The target is a restriction endonuclease type IV Mrr domain-containing protein from the TACK group, possibly just one domain of it.

Target sequence: MSCKDANGESVIVQYKRYTSQKVSSPEIQKFIGMMITEYKAKKGIYITTTDFTKPARELAIKHGIELWNGAKIAKLLIEQRKKMQREKSFKPSNLSS

Starting nanobody, numbered sequentially along the chain: QVKLEESGGGSVQAGGSLRLSCAASGHISLISPMGWFRQVPGKEREGVARIFTLLGLPWYADSVRDRFTISQDNAKNTVYLQMNSLKLEDTAIYYCTLDQIYPFRGPREERVWGQGTQVTVSS

The two are predicted to dock like this:
């Protein structure tokens, strides 16, 4: 699965939904292997509903992998809900706020 | 640049149903939410429904909860709004939106808007 960064560069995406388990360094190692061998990608993002172990975080930093945990996801959902509920002066163009 | 193509609007009698579609093209983050706003001319626009497409988590405005359903086809970068039990008050221009969320950068987010599609509910 892939997406783009703000510069249009491809980013390889992994999403894992867990109820309690943290993402460990072996899971990050597998993701790195996939990025390099299958996609030849320099950037990746690993997204989980829980969290990452300290060794997983350290490994991700070394390999250009951004990590999103459950708290980051929750913050994004709250921010996006606010964008749906706030009312602004209407203009269907990028000139409105 | 992302483009949104809307379809499915039209006229229907109260109690009827319509299904809106919104297909996104261009360089799209799969983690970017998609949704719908609506506007009655002369009034402020309001959010109708949104889905955080990666997580499949929908949100609905209270006025449409249990009547409207948002869904997704990630293979086609398309979201759908199934509108059931339509009321006169649902008459509006419906706009598809996509909120870009970019990894590896700060939150320079931009909302992309579709052209709008008219939904008219009559008695």
């Amino acid at each position: 699965m892939s997406c783009k960064d703000a510069n249009g560069e491809s980013v390889i995406v992994q999403y894992k939904r867990y109820t309690s388990q943290k993402v460990s360094s072996p899971e990050i190692q597998k993701f790195i292997g996939m990025m390099i061998t299958e996609y030849k990608a320099k950037k990746g993002i690993y997204i989980t509903t829980t969290d990452f172990t300290k060794p997983a975080r350290e490994l991700a930093i070394k390999h250009g992998i951004e990590l999103w945990n459950g708290a980051k996801i929750a913050k994004l959902l709250i921010e996006q809900r606010k964008k749906m509920q706030r009312e602004k002066s209407f203009k269907p163009s990028n000139l409105s706020s | 640049q992302v483009k949104l193509e809307e379809s499915g609007g039209g006229s229907v009698q109260a109690g009827g149903s319509l299904r809106l579609s919104c297909a996104a093209s261009g360089h799209i983050s799969l983690i970017s939410p998609m949704g719908w706003f609506r506007q009655v001319p002369g009034k402020e626009r309001e959010g109708v429904a949104r889905i955080f497409t990666l997580l499949g988590l929908p949100w609905y405005a209270d006025s449409v909860r249990d009547r409207f359903t948002i869904s997704q086809d990630n293979a086609k970068n398309t979201v759908y709004l199934q509108m059931n039990s339509l009321k006169l008050e649902d008459t509006a221009i419906y706009y598809c939106t996509l909120d870009q969320i970019y990894p590896f950068r700060g939150p320079r987010e931009e909302r992309v808007w579709g052209q709008g599609t008219q939904v008219t509910v009559s008695s």

All structures and binding outcomes here are computed predictions, not measurements.

What does L54V do in the binder's CDR2, where Leu54 rests against the target's Tyr15 and Ile47?

Prediction: The substitution is expected to help, and this mutant becomes the incumbent, the best design so far. Val54 meets the target's Met1 instead, while binder Leu55 picks up Ile47 and binder Asp99 hydrogen-bonds to target Gln80. The benefit may come from how the surrounding residues settle.

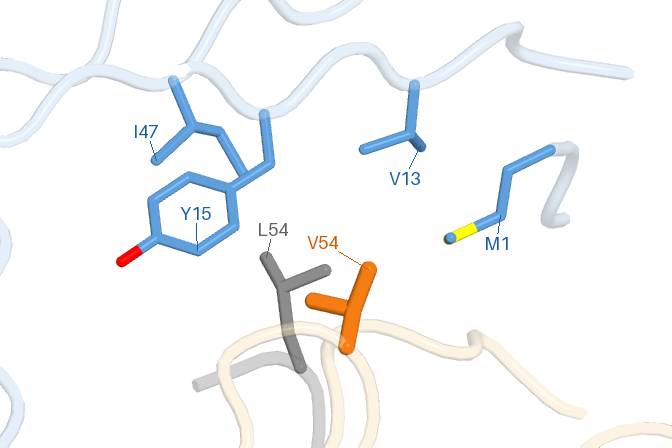
L54V near target Met1, Tyr15 and Ile47, with the old side chain gray, the new one orange and target residues blue. Here and below, any dashes link polar atoms that lie close in one sampled model; the description keeps to bonds found in a majority of the models.

How does P103F fare in CDR3, where the binder's proline sits against target Lys4, Asp5, Val11 and Ile45?

Prediction: Predicted affinity is lower. Phe103 keeps Ile45 and reaches target Trp68, but leaves the rest. The aromatic ring probably cannot sit where proline does.

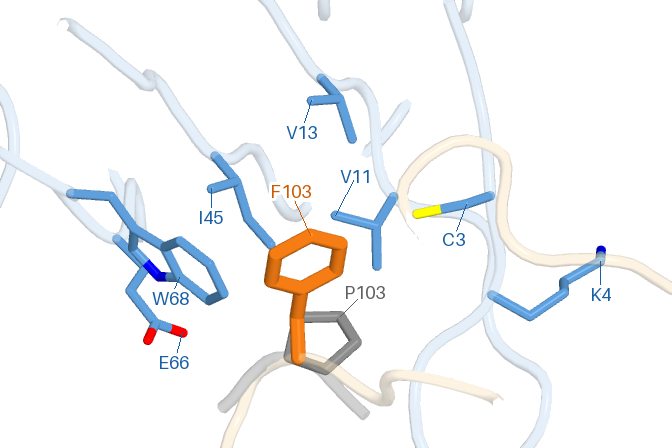
P103F with target Lys4, Val11, Ile45 and Trp68.

What about V54M, lengthening a binder side chain that touches target Met1?

Prediction: Predicted affinity is about the same, so valine stays. Met54 retains Met1 and adds target Val13, extra hydrophobic contact that brings no clear benefit.

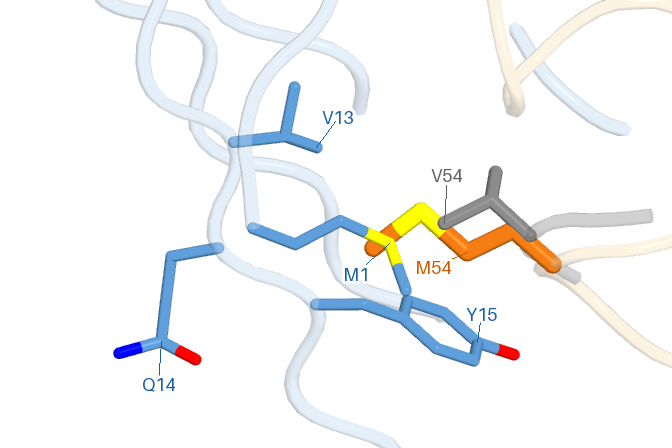
V54M beside target Met1 and Val13.

What happens with P103A, which puts a methyl group where the binder's proline meets target Lys4, Asp5, Val11 and Ile45?

Prediction: This is expected to hurt. Ala103 holds only Val11 and Ile45. Since a smaller residue also loses ground, excess bulk cannot be the whole story, and proline's ring may both fill the site and stiffen the loop.

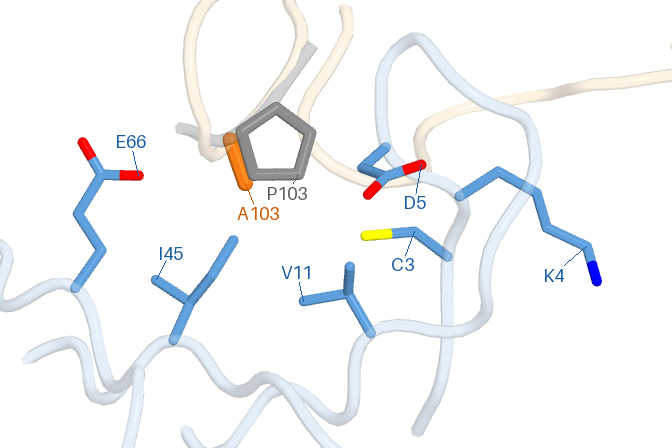
P103A with target Lys4, Asp5, Val11 and Ile45.

How does L55F+E109S compare? Binder Leu55 lies against target Tyr15 and Ile47, while Glu109 in CDR3 has no lasting target contact.

Prediction: There is no clear change in predicted affinity, and the incumbent stands. Phe55 extends to target Trp68 and Ile73, and Ser109 hydrogen-bonds to target Lys83. These additions may be minor or offset by other costs.

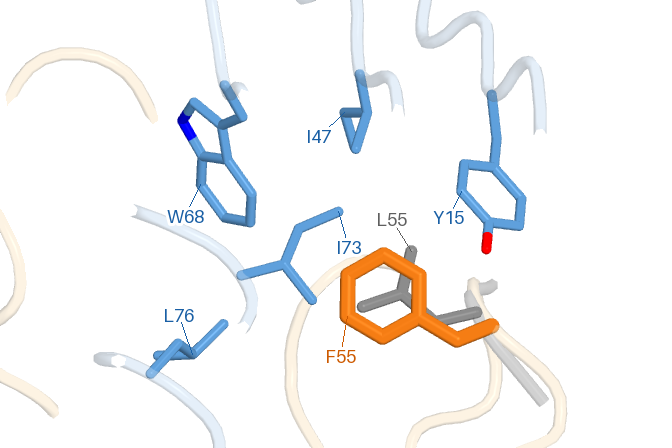
L55F with target Tyr15, Ile47, Trp68 and Ile73.

What comes of R50S+W59Q in CDR2? Binder Arg50 touches Gln80 and Met84 on a target helix, and binder Trp59 touches Arg81 and Met84.

Prediction: Predicted affinity is higher, and both substitutions enter the incumbent. Ser50 hydrogen-bonds to Gln80 while keeping Met84, and Gln59 lies against target Leu77 and hydrogen-bonds to its backbone. Smaller polar groups may suit this helix, which also carries positive charge, though this mutant cannot separate their contributions.

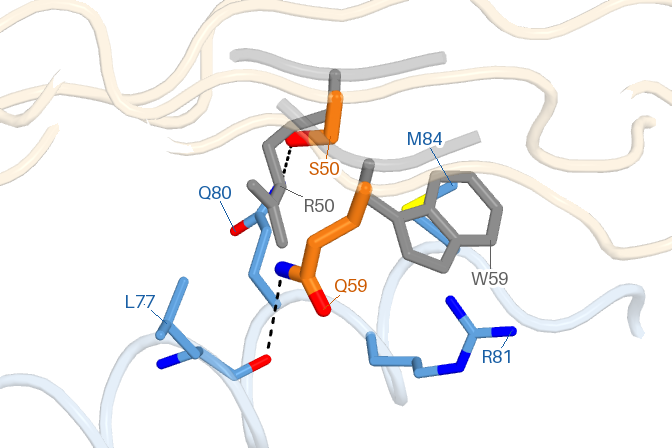
R50S+W59Q with target Leu77, Gln80, Arg81 and Met84.

What does P103D do, placing a charge where the binder's proline contacts target Asp5, Val11 and Ile45?

Prediction: The substitution is expected to hurt. Asp103 finds no stable partner, and binder Ile31 loses target Cys3 and Ile45. A carboxylate is probably a poor match for hydrophobic side chains and a nearby aspartate.

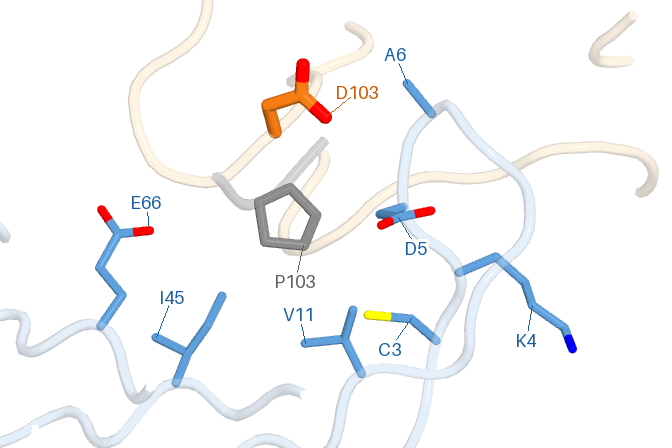
P103D near target Asp5, Val11 and Ile45.

How does S50R+L57I fare in CDR2? Binder Ser50 hydrogen-bonds to target Gln80 and touches Met84, while binder Leu57 leans on target Leu77.

Prediction: Predicted affinity is far lower, so neither is kept. Both new residues retain those partners, but binder Phe37 loses Met84 and binder Asp99 loses its hydrogen bond to Gln80. Arginine may crowd this area, although isoleucine could share the blame.

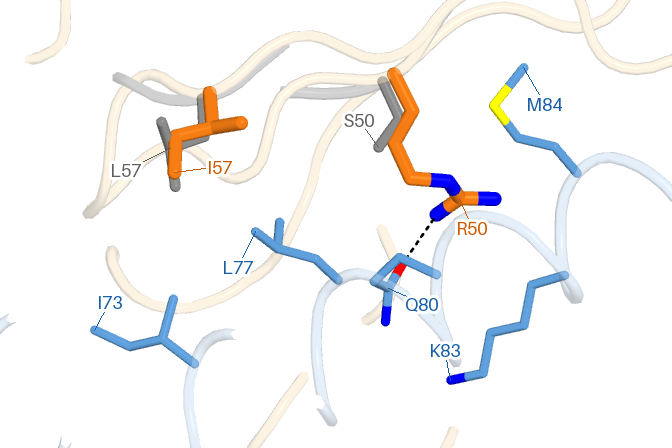
S50R+L57I with target Leu77, Gln80 and Met84.

And P103Y, which sets a tyrosine where the binder's proline meets target Asp5, Val11 and Ile45?

Prediction: This mutant has lower predicted affinity than the incumbent. Tyr103 trades all those partners for target Trp68. As with phenylalanine, reaching the tryptophan apparently cannot make up for losing proline's fit.

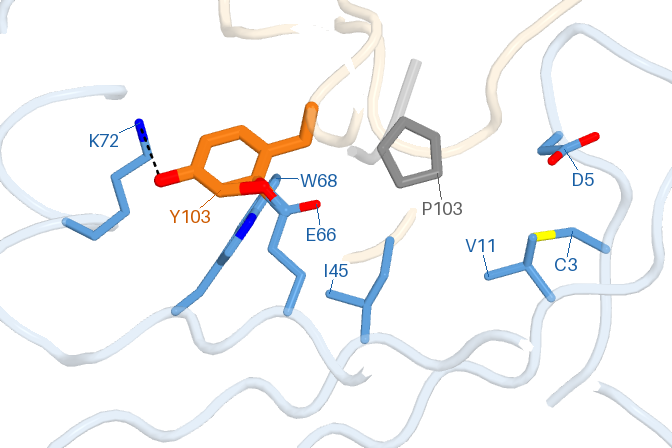
P103Y with target Asp5, Val11, Ile45 and Trp68.

What is the effect of I28F in CDR1, where binder Ile28 only grazes target Cys3?

Prediction: Predicted affinity is essentially unchanged, and the substitution is dropped. Phe28 merely brushes Cys3 and Lys4 of the target, probably too far out for its ring to matter.

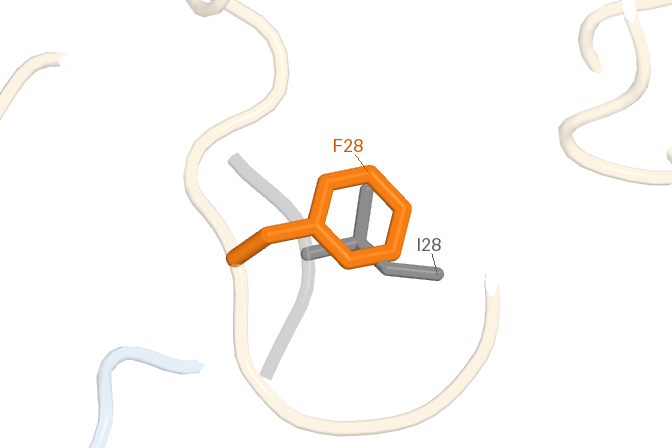
I28F, with the old binder laid onto the new pose and no target residue close enough to draw.

What about I28V, shortening that same binder residue at the fringe of target Cys3?

Prediction: No real change is expected, so isoleucine stays. Val28 has no persistent target contact. With larger and smaller residues both tolerated, this position seems to contribute little.

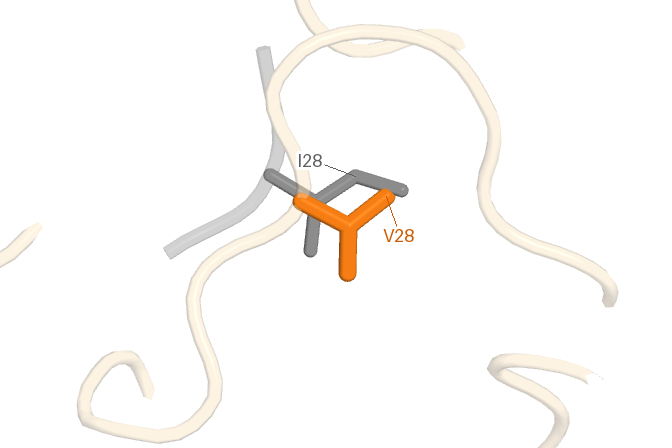
I28V, with no target residue close enough to draw.

What does V54I+Q59W do? Binder Val54 touches target Met1 and Ile47, and binder Gln59 lies against target Leu77, hydrogen-bonding to its backbone.

Prediction: The mutant is about level with the incumbent in predicted affinity and is set aside. Ile54 meets target Met1 and Val13, while Trp59 returns to Arg81 and Met84. Tolerating tryptophan here hints that Ser50 mattered more in the earlier gain, though the accompanying substitution clouds the comparison.

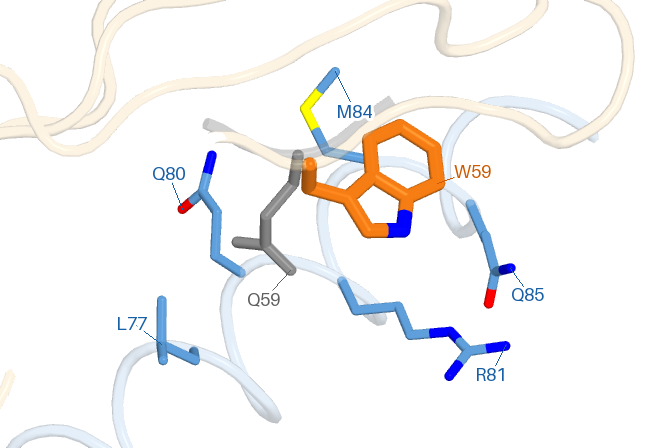
Q59W with target Leu77, Arg81 and Met84.

How does R105S fare in CDR3, where the binder's arginine rests on Ala6 in a target loop?

Prediction: Predicted affinity holds steady, and the incumbent remains. Ser105 only skims Ala6. The arginine has no salt bridge to the target, which may explain why its charge is dispensable.

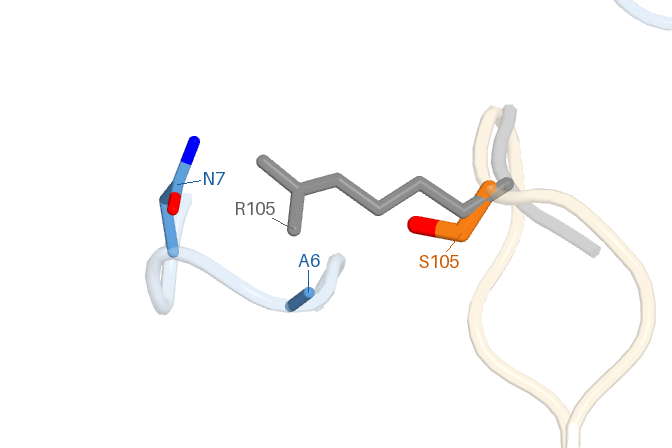
R105S beside target Ala6 and Asn7.

What does V54I do alone, adding a carbon to the binder residue that touches target Met1 and Ile47?

Prediction: It is expected neither to help nor to hurt, and valine stays. Ile54 keeps Met1 and swaps Ile47 for target Val13, plausibly an even hydrophobic trade. This suggests that Q59W was also roughly neutral in the earlier pair.

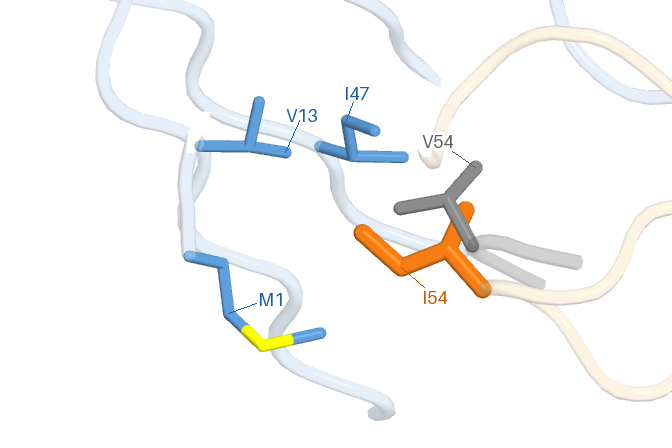
V54I with target Met1, Val13 and Ile47.

What happens with L55M in CDR2, where binder Leu55 now contacts target Tyr15 and Ile73?

Prediction: This substitution is expected to help, and it joins the incumbent. Met55 spans Tyr15, Ile73 and also target Ile47, which binder Val54 releases. A flexible, unbranched chain may follow this hydrophobic surface more closely. Contact alone is an incomplete explanation, since Phe55 reached these residues without a gain in its paired mutant.

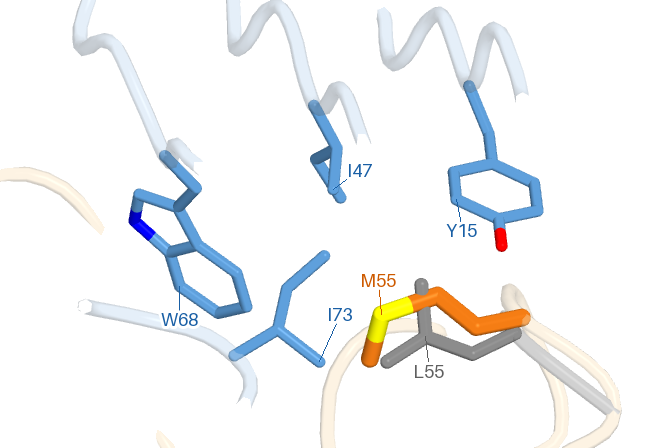
L55M with target Tyr15, Ile47, Trp68 and Ile73.

What about F52M, also in CDR2, where the binder's ring lies across target Leu76, Leu77 and Gln80?

Prediction: Predicted affinity falls, so phenylalanine stays. Met52 touches the same residues, leaving no lost partner to explain the drop. A broad, rigid ring may simply cover this helix face better.

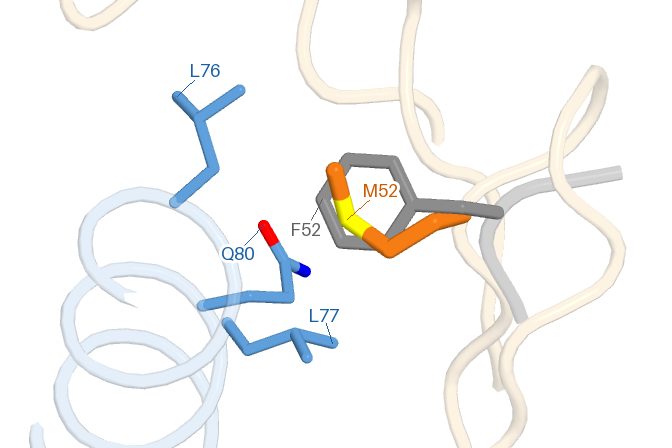
F52M against target Leu76, Leu77 and Gln80.

How does V54I fare with Met55 next door, now that binder Val54 touches only target Met1?

Prediction: Predicted affinity is again about the same, and valine is retained. Ile54 adds target Val13, as methionine did at this position, but reaching it appears to offer little.

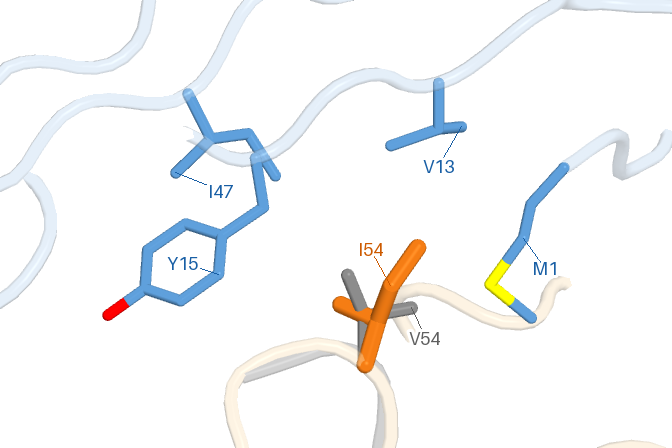
V54I near target Met1, Val13 and Ile47.

What does L30A do in CDR1, where binder Leu30 sits against target Met1 and Cys3?

Prediction: Predicted affinity is higher, and the mutant becomes the incumbent. Ala30 keeps Met1 and forms a backbone-to-backbone hydrogen bond with target Ser2, while binder Val54 regains target Ile47. Trimming the side chain probably lets the main chains approach each other.

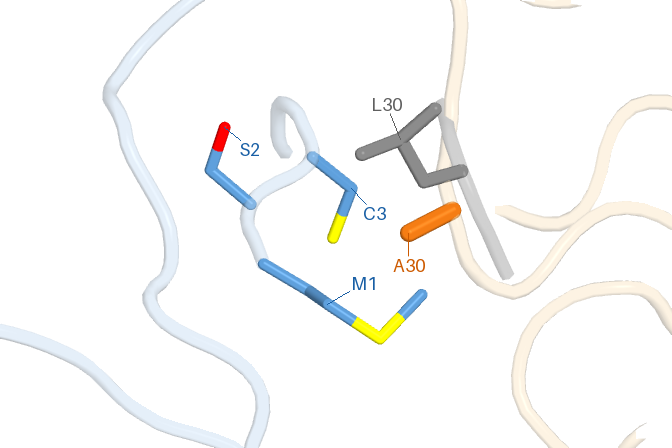
L30A with target Met1, Ser2 and Cys3.

The best design overall carries L30A+R50S+L54V+L55M+W59Q. Its predicted affinity is far higher than the starting nanobody's, and its interface is modelled with confidence.

Final sequence: QVKLEESGGGSVQAGGSLRLSCAASGHISAISPMGWFRQVPGKEREGVASIFTVMGLPQYADSVRDRFTISQDNAKNTVYLQMNSLKLEDTAIYYCTLDQIYPFRGPREERVWGQGTQVTVSS

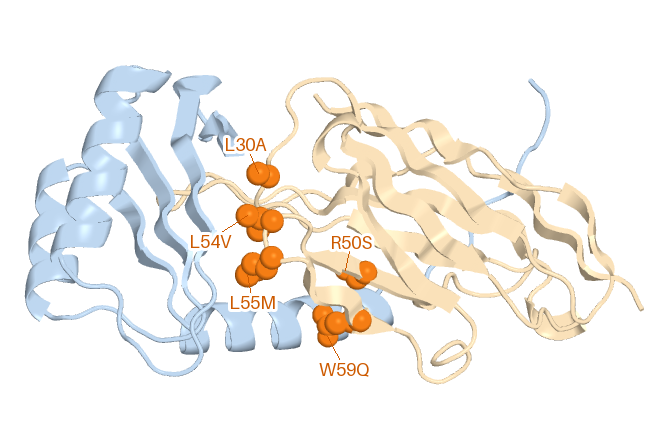
The final complex, with the target pale blue, the binder pale orange and side chains that differ from the start shown as orange spheres.

So what does this target want from a binder? Along the target helix from Leu76 to Met84, the predictions favor an aromatic ring at binder position 52 and a small hydrogen-bonding serine at 50, with binder Asp99 also bonding to target Gln80. Position 59 appears to accept glutamine or tryptophan. The target's hydrophobic patch of Tyr15, Ile47 and Ile73 favors methionine at binder position 55. Next door at 54, valine suffices, with isoleucine and methionine comparable.

On the target's strands, the predictions favor alanine at binder position 30, allowing a backbone bond to target Ser2, and proline at 103, nestled against target Val11 and Ile45. Binder Ile31 and Phe104 also make broad hydrophobic contact there, though neither was varied.

The changes to avoid are aromatic residues, alanine or aspartate at binder position 103, methionine at 52, and Arg50 combined with Ile57. Peripheral positions 28 and 105 show little effect. Throughout, the predictions favor a close fit over simply adding side-chain contact.